# An antibody Fv against Saccharibacter peroxiredoxin

The starting design was an antibody Fv seated against a mostly helical patch of a peroxiredoxin from Saccharibacter.

Target sequence: MSVLMYDVGITLSDCSWERHHHAFTLACSFLALNRSVLIFAGGRSVLTLSEKMEGLDGALSDDLLKARQIPSLRELRDAIISLGGAFMACETGMKMAGLSSDDLMAGIRVRGMVSFLTEVGSHPIMTL

Starting design: VH: QVQLKESGPGLVAPSQSLSITCTVSGFSFAIHNIHWVRQPPGKGLEWLGMMYTSGSTNYNSALKSRLSISKDNSKSQVFLKMNSLQTDDTAMYYCASSFIFLPYLMHYWGQGTSVTVSS VL: DIVMTQSPSSLAMSVGQKVTMNCKSSQSLLNSATQKNYLAWYQQKPGQSPKLLIYFASKRKSGVPDRFIGSGSGTDFTLTISSVEAEDLADYFCQQHLSSLVTFGGGTKVEIK

Predicted complex (target, then binder):
């Protein structure tokens, strides 16, 4: 059985809230153009795939987000899933962040970079 | 989880105004537009209009003189007002949301609220 | 306004049979920039609100069974249920999502014998 290949791969490797906000907006935009997207959360980026989504650098408060009508990172993550995007958590990143699979939201695969590359194939990959 | 729920008057006399509230939960108005759609008994769907996240509105050309849509971000509510009701305005009224990334695709729908226009 | 026309208005099929319904638009739904056809299909079961099934003419919404197949381009579109099930009893509506003046087709009622 051939592996389904995503049209675009996005990799991230830190826990910057603002970088993820931009990257998740980009992923939503690809999906809105009917381009399939796989996001590989490397390093402490895996924190964005946890249920708690805590420990991100530079996160804006919920009050500020509401006041300025800025979507939360959780809202963008949920939108990606709703539009058919996929996430993959880095095995090494889980260790670096001190997370176990139980900390992740349901359905997230914990894999290595080779799995990510295999599922994107020769299609574009963006490192953010 | 995303939910939309309409609430309205149920029964309205002819020539009066209709006011329906759509209460949303599980998302903010930051990435969701709100649409209003109605369905007369046994008939098809008729789009009434929408509100973009900016607050700008767009209305069905045939009905725009009778419609207004407004929102209250603090209460997570969007309001539909329709003036000069007649019996053929009897319908199920739905609110639905679209992502700003695909603004005319109604991804989530409320359960609807029934409005009967009768003496 | 883009006029959407559906056919047939109703049909009845036995469980396991193939269901085909058509939708025509008065203008092409192809967006020249994205090269995608902006046609959606909604399912409305009795007593329920509409649910999105398909968009971009052929892309199933997450969770929609593989038996629902959207096809077509330009002005002519088809929804196929490859092997209909009892739970597929519903009205089906097409809708163009290209123009800011949203329009729906008149619907196709699918009954299961």
């Amino acid at each position: 059985m051939s592996v389904l290949m995503y049209d675009v791969g996005i990799t991230l490797s830190d826990c910057s809230w603002e970088r993820h906000h931009h990257a998740f907006t980009l992923a939503c935009s690809f999906l809105a153009l009917n381009r399939s997207v796989l996001i590989f959360a490397g390093g402490r980026s895996v924190l964005t795939l946890s249920e708690k989504m805590e420990g991100l650098d530079g996160a804006l408060s919920d009050d500020l987000l509401k006041a300025r009508q800025i979507p939360s990172l959780r809202e963008l993550r949920d939108a990606i899933i709703s539009l058919g995007g996929a996430f993959m958590a880095c095995e090494t990143g889980m260790k670096m962040a001190g997370l176990s699979s139980d900390d992740l939201m349901a359905g997230i695969r914990v894999r290595g970079m080779v799995s990510f590359l295999t599922e994107v194939g020769s299609h574009p990959i963006m490192t953010l | 989880q995303v939910q939309l729920k309409e609430s309205g008057p149920g029964l309205v006399a002819p020539s009066q105004s209709l006011s329906i509230t759509c209460t949303v939960s599980g998302f903010s108005f930051a990435i969701h537009n709100i649409h209003w759609v109605r369905q007369p008994p046994g008939k098809g769907l008729e789009w009434l209009g929408m509100m973009y996240t900016s607050g700008s509105t767009n209305y069905n050309s045939a009905l725009k003189s009778r419609l207004s849509i407004s929102k209250d971000n603090s209460k997570s509510q969007v309001f539909l007002k329709m003036n000069s009701l007649q019996t053929d305005d009897t319908a199920m009224y739905y609110c639905a949301s679209s992502f700003i990334f695909l603004p005319y695709l109604m991804h989530y729908w409320g359960q609807g609220t029934s409005v009967t226009v009768s003496s | 306004d883009i006029v959407m026309t559906q056919s047939p208005s109703s049909l009845a099929m036995s469980v396991g049979q193939k269901v085909t319904m058509n939708c025509k638009s008065s203008q092409s739904l192809l967006n020249s920039a994205t090269q995608k056809n902006y046609l959606a299909w909604y399912q409305q079961k009795p007593g329920q609100s509409p649910k999105l099934l398909i968009y971009f003419a052929s892309k199933r919404k997450s969770g929609v069974p593989d038996r629902f197949i959207g096809s077509g381009s330009g002005t002519d579109f088809t929804l196929t249920i490859s092997s209909v099930e009892a739970e597929d009893l519903a009205d089906y509506f097409c809708q163009q999502h290209l123009s800011s003046l949203v329009t729906f087709g008149g619907g196709t009622k699918v009954e299961i014998k």

Numbering runs sequentially along each chain, without an antibody scheme. In CDR-H1, heavy-chain Ser28 hydrogen-bonded to target Glu75, while Ala30 and Ile31 together covered target Ile70, Pro71 and Glu75. CDR-H3 laid heavy-chain Phe99, Phe101 and Leu102 across a largely nonpolar surface including target Cys28, Ala32, Ala79 and Leu83, and heavy-chain His107 and Tyr108 hydrogen-bonded to target Ser82. Light-chain Lys36, Phe56 and Lys59 gathered around target Asn34.

All structures and outcomes here were predicted by computation, not measured.

## Trial 1: heavy-chain F99V

Heavy-chain Phe99, which lay against target Ala79, Ser82 and Leu83, became valine. The modelled interface deteriorated sharply relative to the starting design. No reliable pose emerged, so the new contacts were unknown, but a short, branched side chain may have been unable to reach the helix.

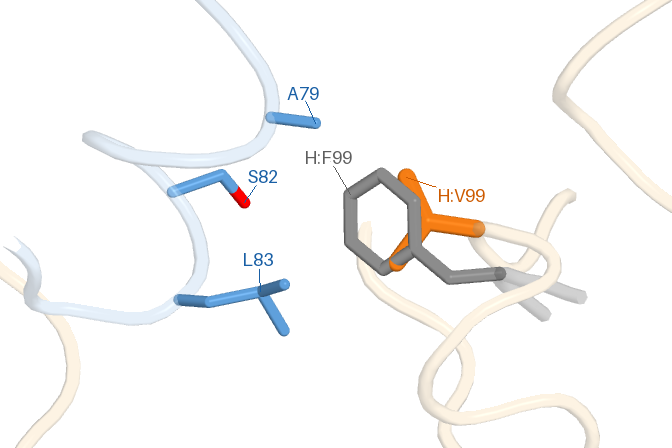
Heavy-chain F99V, with the old side chain in gray, the new one in orange, and target Ala79, Ser82 and Leu83 in blue. The close-ups each come from a single predicted structure, whose polar contacts are dashed; a bond that most other predictions lack is treated as absent in the text.

## Trial 2: light-chain A33E

Glutamate replaced light-chain Ala33, a CDR-L1 residue with no consistent target contact. The modelled interaction was essentially unchanged, and alanine stayed. Glutamate found no lasting partner either, so its charge probably lay too far away to matter.

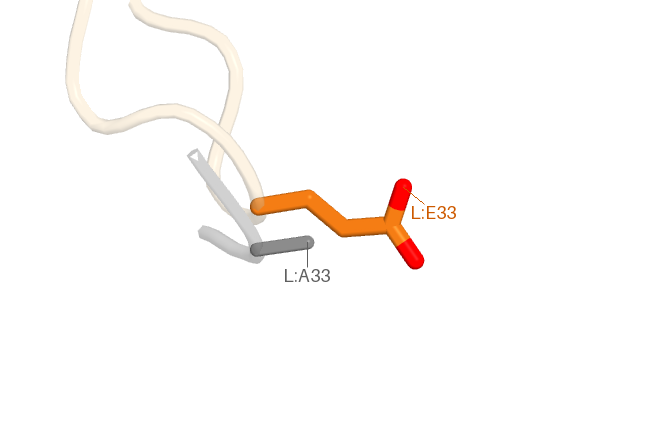
Light-chain A33E, with no target residue near enough to be drawn.

## Trial 3: heavy-chain F27H

Heavy-chain Phe27 in CDR-H1, which only grazed target Glu75, was changed to histidine. The modelled interface improved, and this variant became the parent sequence, the basis for subsequent replacements. His27 rested against Glu75, while heavy-chain Ala30 gained contact with target Gln69 and heavy-chain Phe101 with target Leu76. A polar ring plausibly suited the acidic neighbour better than a phenyl ring did.

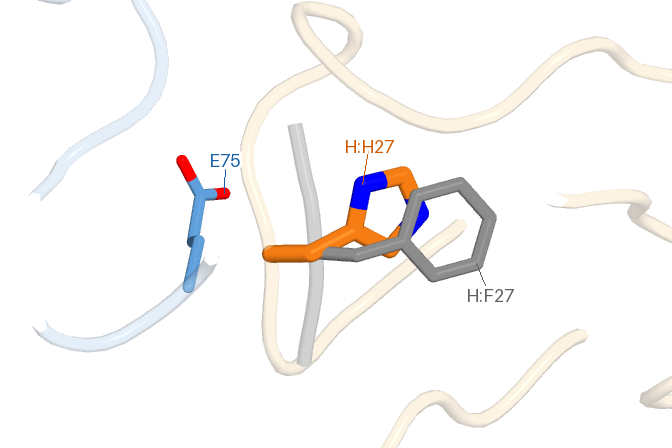
Heavy-chain F27H beside target Glu75.

## Trial 4: heavy-chain F101I

Isoleucine took the place of heavy-chain Phe101, whose ring bridged target Cys28 and Leu76. The modelled interaction got much weaker than that of the parent sequence. The Fv could not be placed with confidence; perhaps spanning the two helices required a broader, longer side chain.

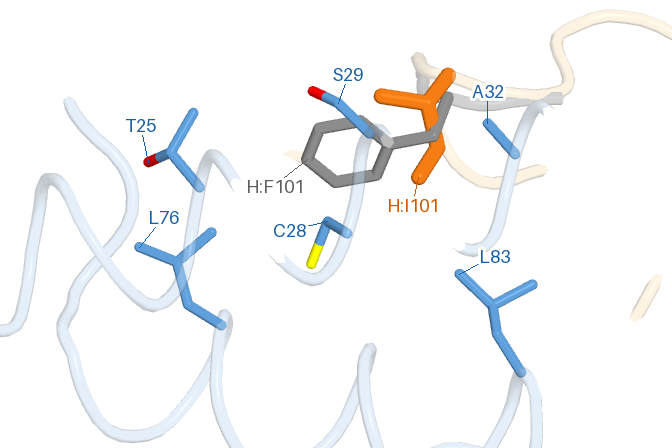
Heavy-chain F101I among target Thr25, Cys28, Ser29, Ala32, Leu76 and Leu83.

## Trial 5: light-chain K36Q

Light-chain Lys36 in CDR-L1 leaned on target Asn34 and was replaced by glutamine. A large improvement in the modelled interface followed, and Gln36 entered the parent sequence. It kept the contact with Asn34 and added a hydrogen bond. The likely advantage was that two amides could pair without the cost of partly burying a charge.

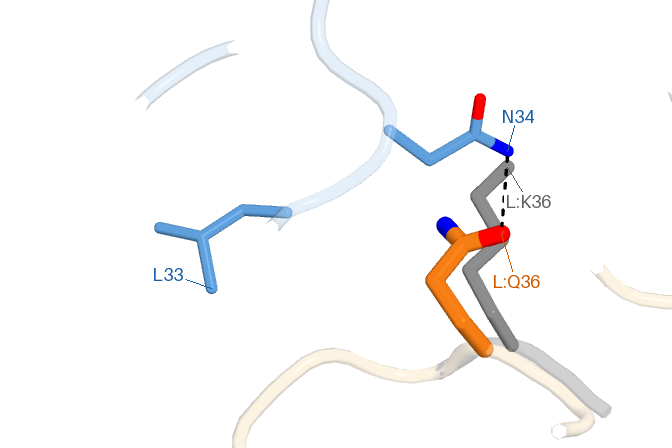
Light-chain K36Q with target Leu33 and Asn34.

## Trial 6: heavy-chain F99Q

This trial put glutamine in place of heavy-chain Phe99, over target Ala79, Ser82 and Leu83. The modelled interaction weakened. Gln99 touched Ala79 and hydrogen-bonded to Ser82 but gave up Leu83, and heavy-chain Tyr108 lost its own bond to that serine. The new bond apparently did not repay the lost nonpolar coverage.

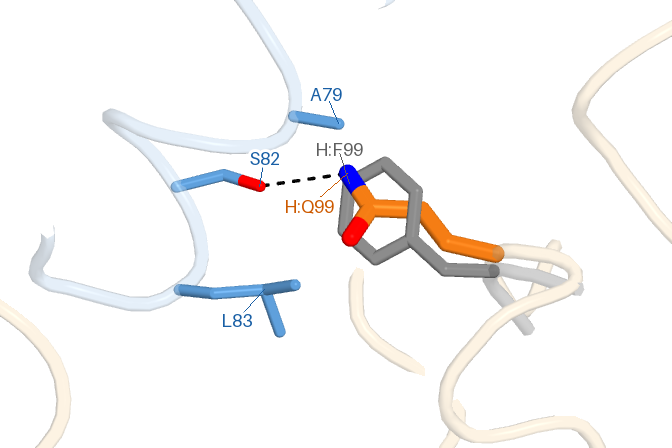
Heavy-chain F99Q facing target Ala79, Ser82 and Leu83.

## Trial 7: heavy-chain I31Y

Heavy-chain Ile31, by now nestled against target Pro71, Glu75 and Leu76, became tyrosine. The modelled interface deteriorated markedly. Tyr31 kept Pro71 and Leu76 but traded Glu75 for target Ala79, and a backbone hydrogen bond from heavy-chain Thr53 to target Gln69 disappeared. The ring may have been too bulky for CDR-H1 to sit as before.

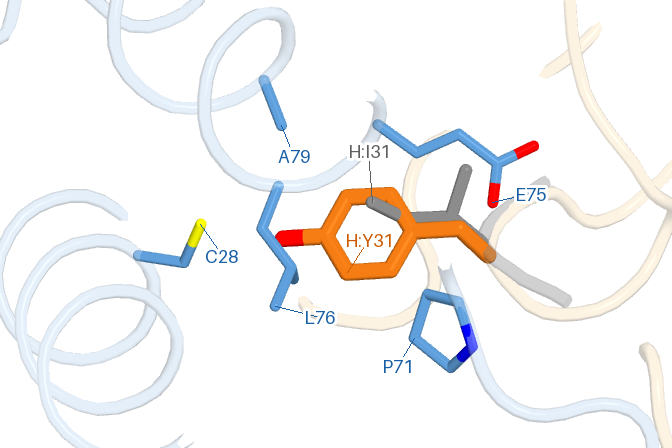
Heavy-chain I31Y among target Cys28, Pro71, Glu75, Leu76 and Ala79.

## Trial 8: heavy-chain L102G

Glycine replaced heavy-chain Leu102, which covered target Ala32. The result was a far weaker modelled interaction. Gly102 hardly reached Ala32, and although heavy-chain Pro103 picked up that contact, changes spread across the site, with CDR-H1 losing contacts to target Ile70 and Leu76. Removing the side chain probably both stripped away hydrophobic surface and loosened CDR-H3.

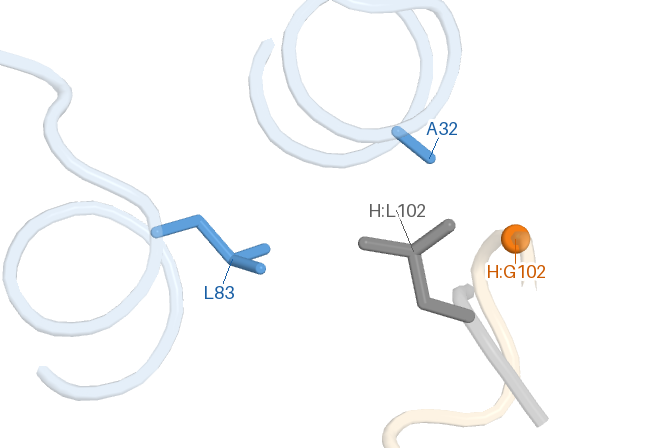
Heavy-chain L102G near target Ala32 and Leu83.

## Trial 9: heavy-chain F101Y

Heavy-chain Phe101, lying on target Cys28 and Leu76, was changed to tyrosine. The modelled interface held about level, and the parent sequence kept phenylalanine. Tyr101 touched target Cys28 and Leu83, while a few heavy-chain contacts with target Gln69 and Leu76 lapsed. Set beside isoleucine, this suggested that the aromatic ring mattered more than its exact partners.

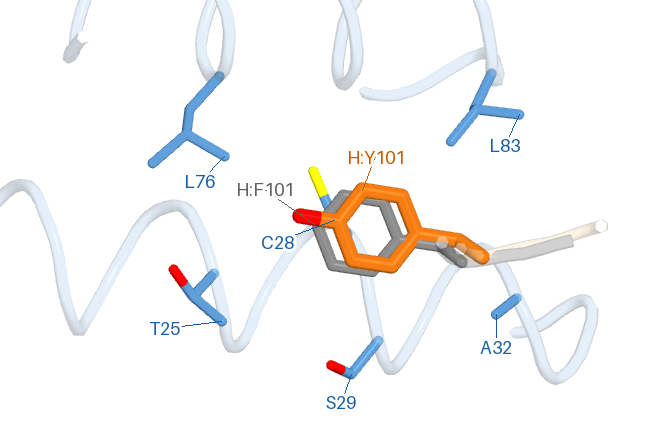
Heavy-chain F101Y with surrounding target residues, including Cys28, Leu76 and Leu83.

## Trial 10: heavy-chain I31N

Asparagine was tried at heavy-chain Ile31, the partner of target Pro71, Glu75 and Leu76. The modelled interaction became much weaker. Asn31 retained only Pro71, although heavy-chain Phe101 gained target Thr25. Since asparagine is fairly close to isoleucine in size and tyrosine had also fared poorly, the position seemed to need both compactness and hydrophobicity.

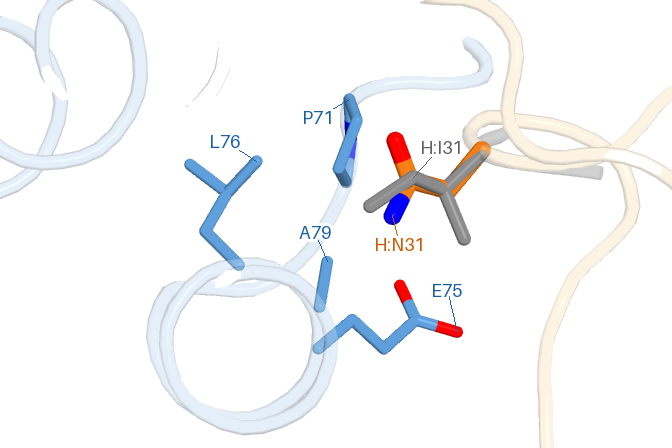
Heavy-chain I31N beside target Pro71, Glu75, Leu76 and Ala79.

## Trial 11: heavy-chain S28K

Heavy-chain Ser28, which hydrogen-bonded to target Glu75 through both backbone and hydroxyl, became lysine. The modelled interface deteriorated. Lys28 lay against Glu75 but made neither bond. Opposite charge was apparently a poor substitute for the close geometry that serine allowed.

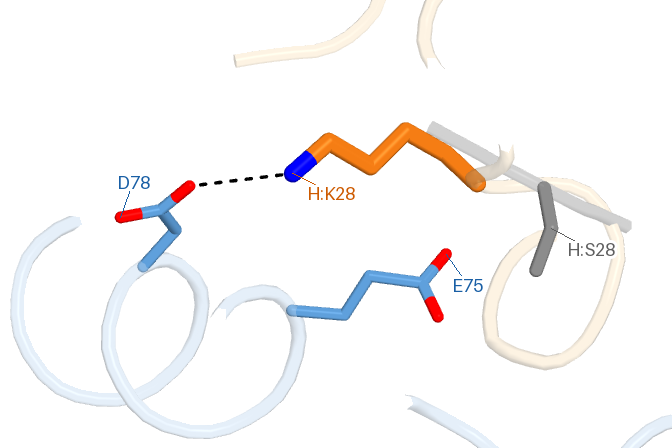
Heavy-chain S28K with target Glu75 and Asp78.

## Trial 12: heavy-chain F99D

Aspartate replaced heavy-chain Phe99 opposite target Ala79, Ser82 and Leu83. This weakened the modelled interaction greatly. Asp99 only brushed Leu83, and heavy-chain His107 and Tyr108 both lost their bonds to target Ser82, though heavy-chain Phe101 and Leu102 gained contacts. A short, charged group was probably costly to shield from water on this nonpolar surface.

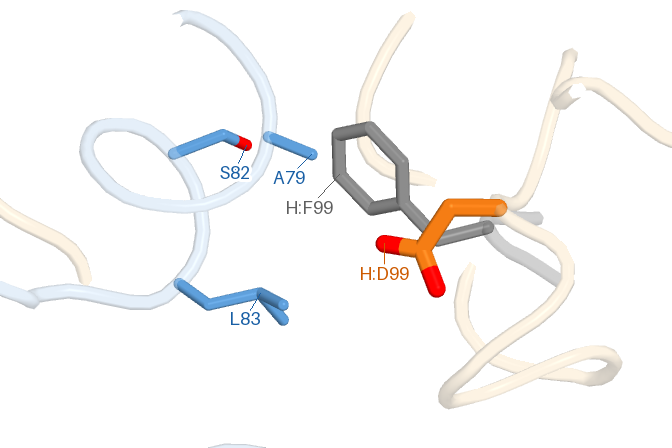
Heavy-chain F99D opposite target Ala79, Ser82 and Leu83.

## Trial 13: heavy-chain Y108R

Heavy-chain Tyr108, hydrogen-bonded to target Ser82, was exchanged for arginine. Little changed in the strength of the modelled interaction, and tyrosine was retained. Arg108 made no persistent contact, and the bonds from heavy-chain His107 to target Ser82 and heavy-chain Thr53 to target Gln69 also vanished. These bonds may therefore have contributed little, though the contacts alone did not explain the tolerance.

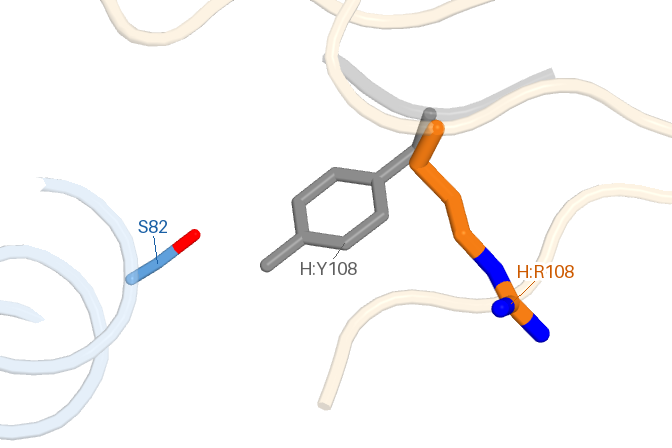
Heavy-chain Y108R near target Ser82.

## Trial 14: heavy-chain F99L

Here heavy-chain Phe99, on target Ala79, Ser82 and Leu83, became leucine. The modelled interface was about as good as before, leaving the parent sequence in place. Leu99 still covered Ala79 and Leu83, though not Ser82. Aromaticity thus looked dispensable, provided that the side chain was hydrophobic and reached farther than valine.

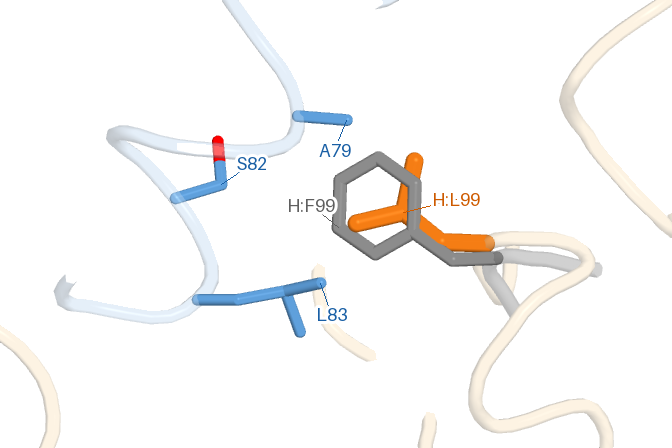
Heavy-chain F99L alongside target Ala79, Ser82 and Leu83.

## Trial 15: light-chain Q36H

Histidine replaced light-chain Gln36, which touched and hydrogen-bonded to target Asn34. The modelled interaction got weaker. His36 preserved both contacts and even added a bond to the backbone of target Leu33, so the contacts did not account for the decline. Possibly the rigid ring fitted less comfortably than a flexible amide.

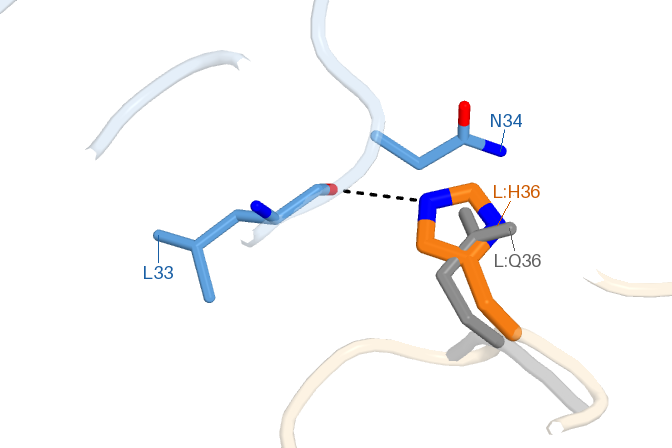
Light-chain Q36H beside target Leu33 and Asn34.

## Trial 16: heavy-chain F99Y and H107Y

Heavy-chain Phe99 and His107 both became tyrosine. The former had covered target Ala79, Ser82 and Leu83, while the latter had touched Ser82 and bonded to its backbone. The modelled interface improved, and both replacements were kept. Each tyrosine preserved its predecessor's contacts, with Tyr99 adding a hydrogen bond to Ser82 and Tyr107 reaching Leu83; the bond from heavy-chain Thr53 to target Gln69 was lost. Fuller coverage of the helix was the likely benefit, but neither replacement was tested alone, so the credit belonged to the pair.

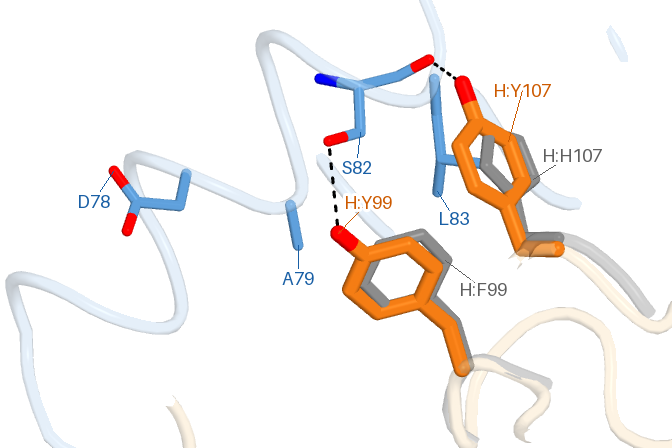
Heavy-chain F99Y and H107Y with target Asp78, Ala79, Ser82 and Leu83.

## The final design: heavy-chain F27H, F99Y and H107Y with light-chain K36Q

The best design carried these four replacements, and its confidently modelled interface was far better than that of the starting design.

Final design: VH: QVQLKESGPGLVAPSQSLSITCTVSGHSFAIHNIHWVRQPPGKGLEWLGMMYTSGSTNYNSALKSRLSISKDNSKSQVFLKMNSLQTDDTAMYYCASSYIFLPYLMYYWGQGTSVTVSS VL: DIVMTQSPSSLAMSVGQKVTMNCKSSQSLLNSATQQNYLAWYQQKPGQSPKLLIYFASKRKSGVPDRFIGSGSGTDFTLTISSVEAEDLADYFCQQHLSSLVTFGGGTKVEIK

In this complex, heavy-chain His27 also hydrogen-bonded to target Asp78, and light-chain Tyr55 and Lys59 bonded to the backbone of target Leu83.

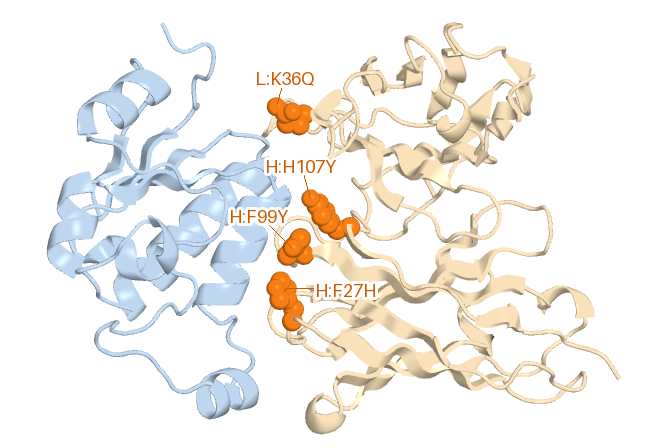
The whole final complex, with the target in pale blue, the binder in pale orange, and side chains that differ from the start as orange spheres.

## What the target wanted from a binder

The predictions favored a well-fitted hydrophobic core from the heavy chain: a large, mostly nonpolar side chain at 99 over target Ala79 and Leu83, an aromatic ring at 101 against target Cys28, leucine at 102 over target Ala32, and compact isoleucine at 31 by target Pro71 and Leu76. Phenylalanine and leucine served about equally at 99, and tyrosines at 99 and 107 together did better.

Around that core, they favored matched polar partners: heavy-chain His27 and Ser28 at target Glu75, and especially light-chain Gln36 at target Asn34. Light-chain 33 and heavy-chain 108 each tolerated a charged replacement without benefit.

In the heavy chain, the predictions argued against valine, glutamine or aspartate at 99, isoleucine at 101, glycine at 102, a bulky or polar residue at 31, and lysine at 28. At light-chain 36, both lysine and histidine fell short of glutamine. Neither an extra hydrogen bond nor an opposite charge guaranteed a stronger modelled interaction.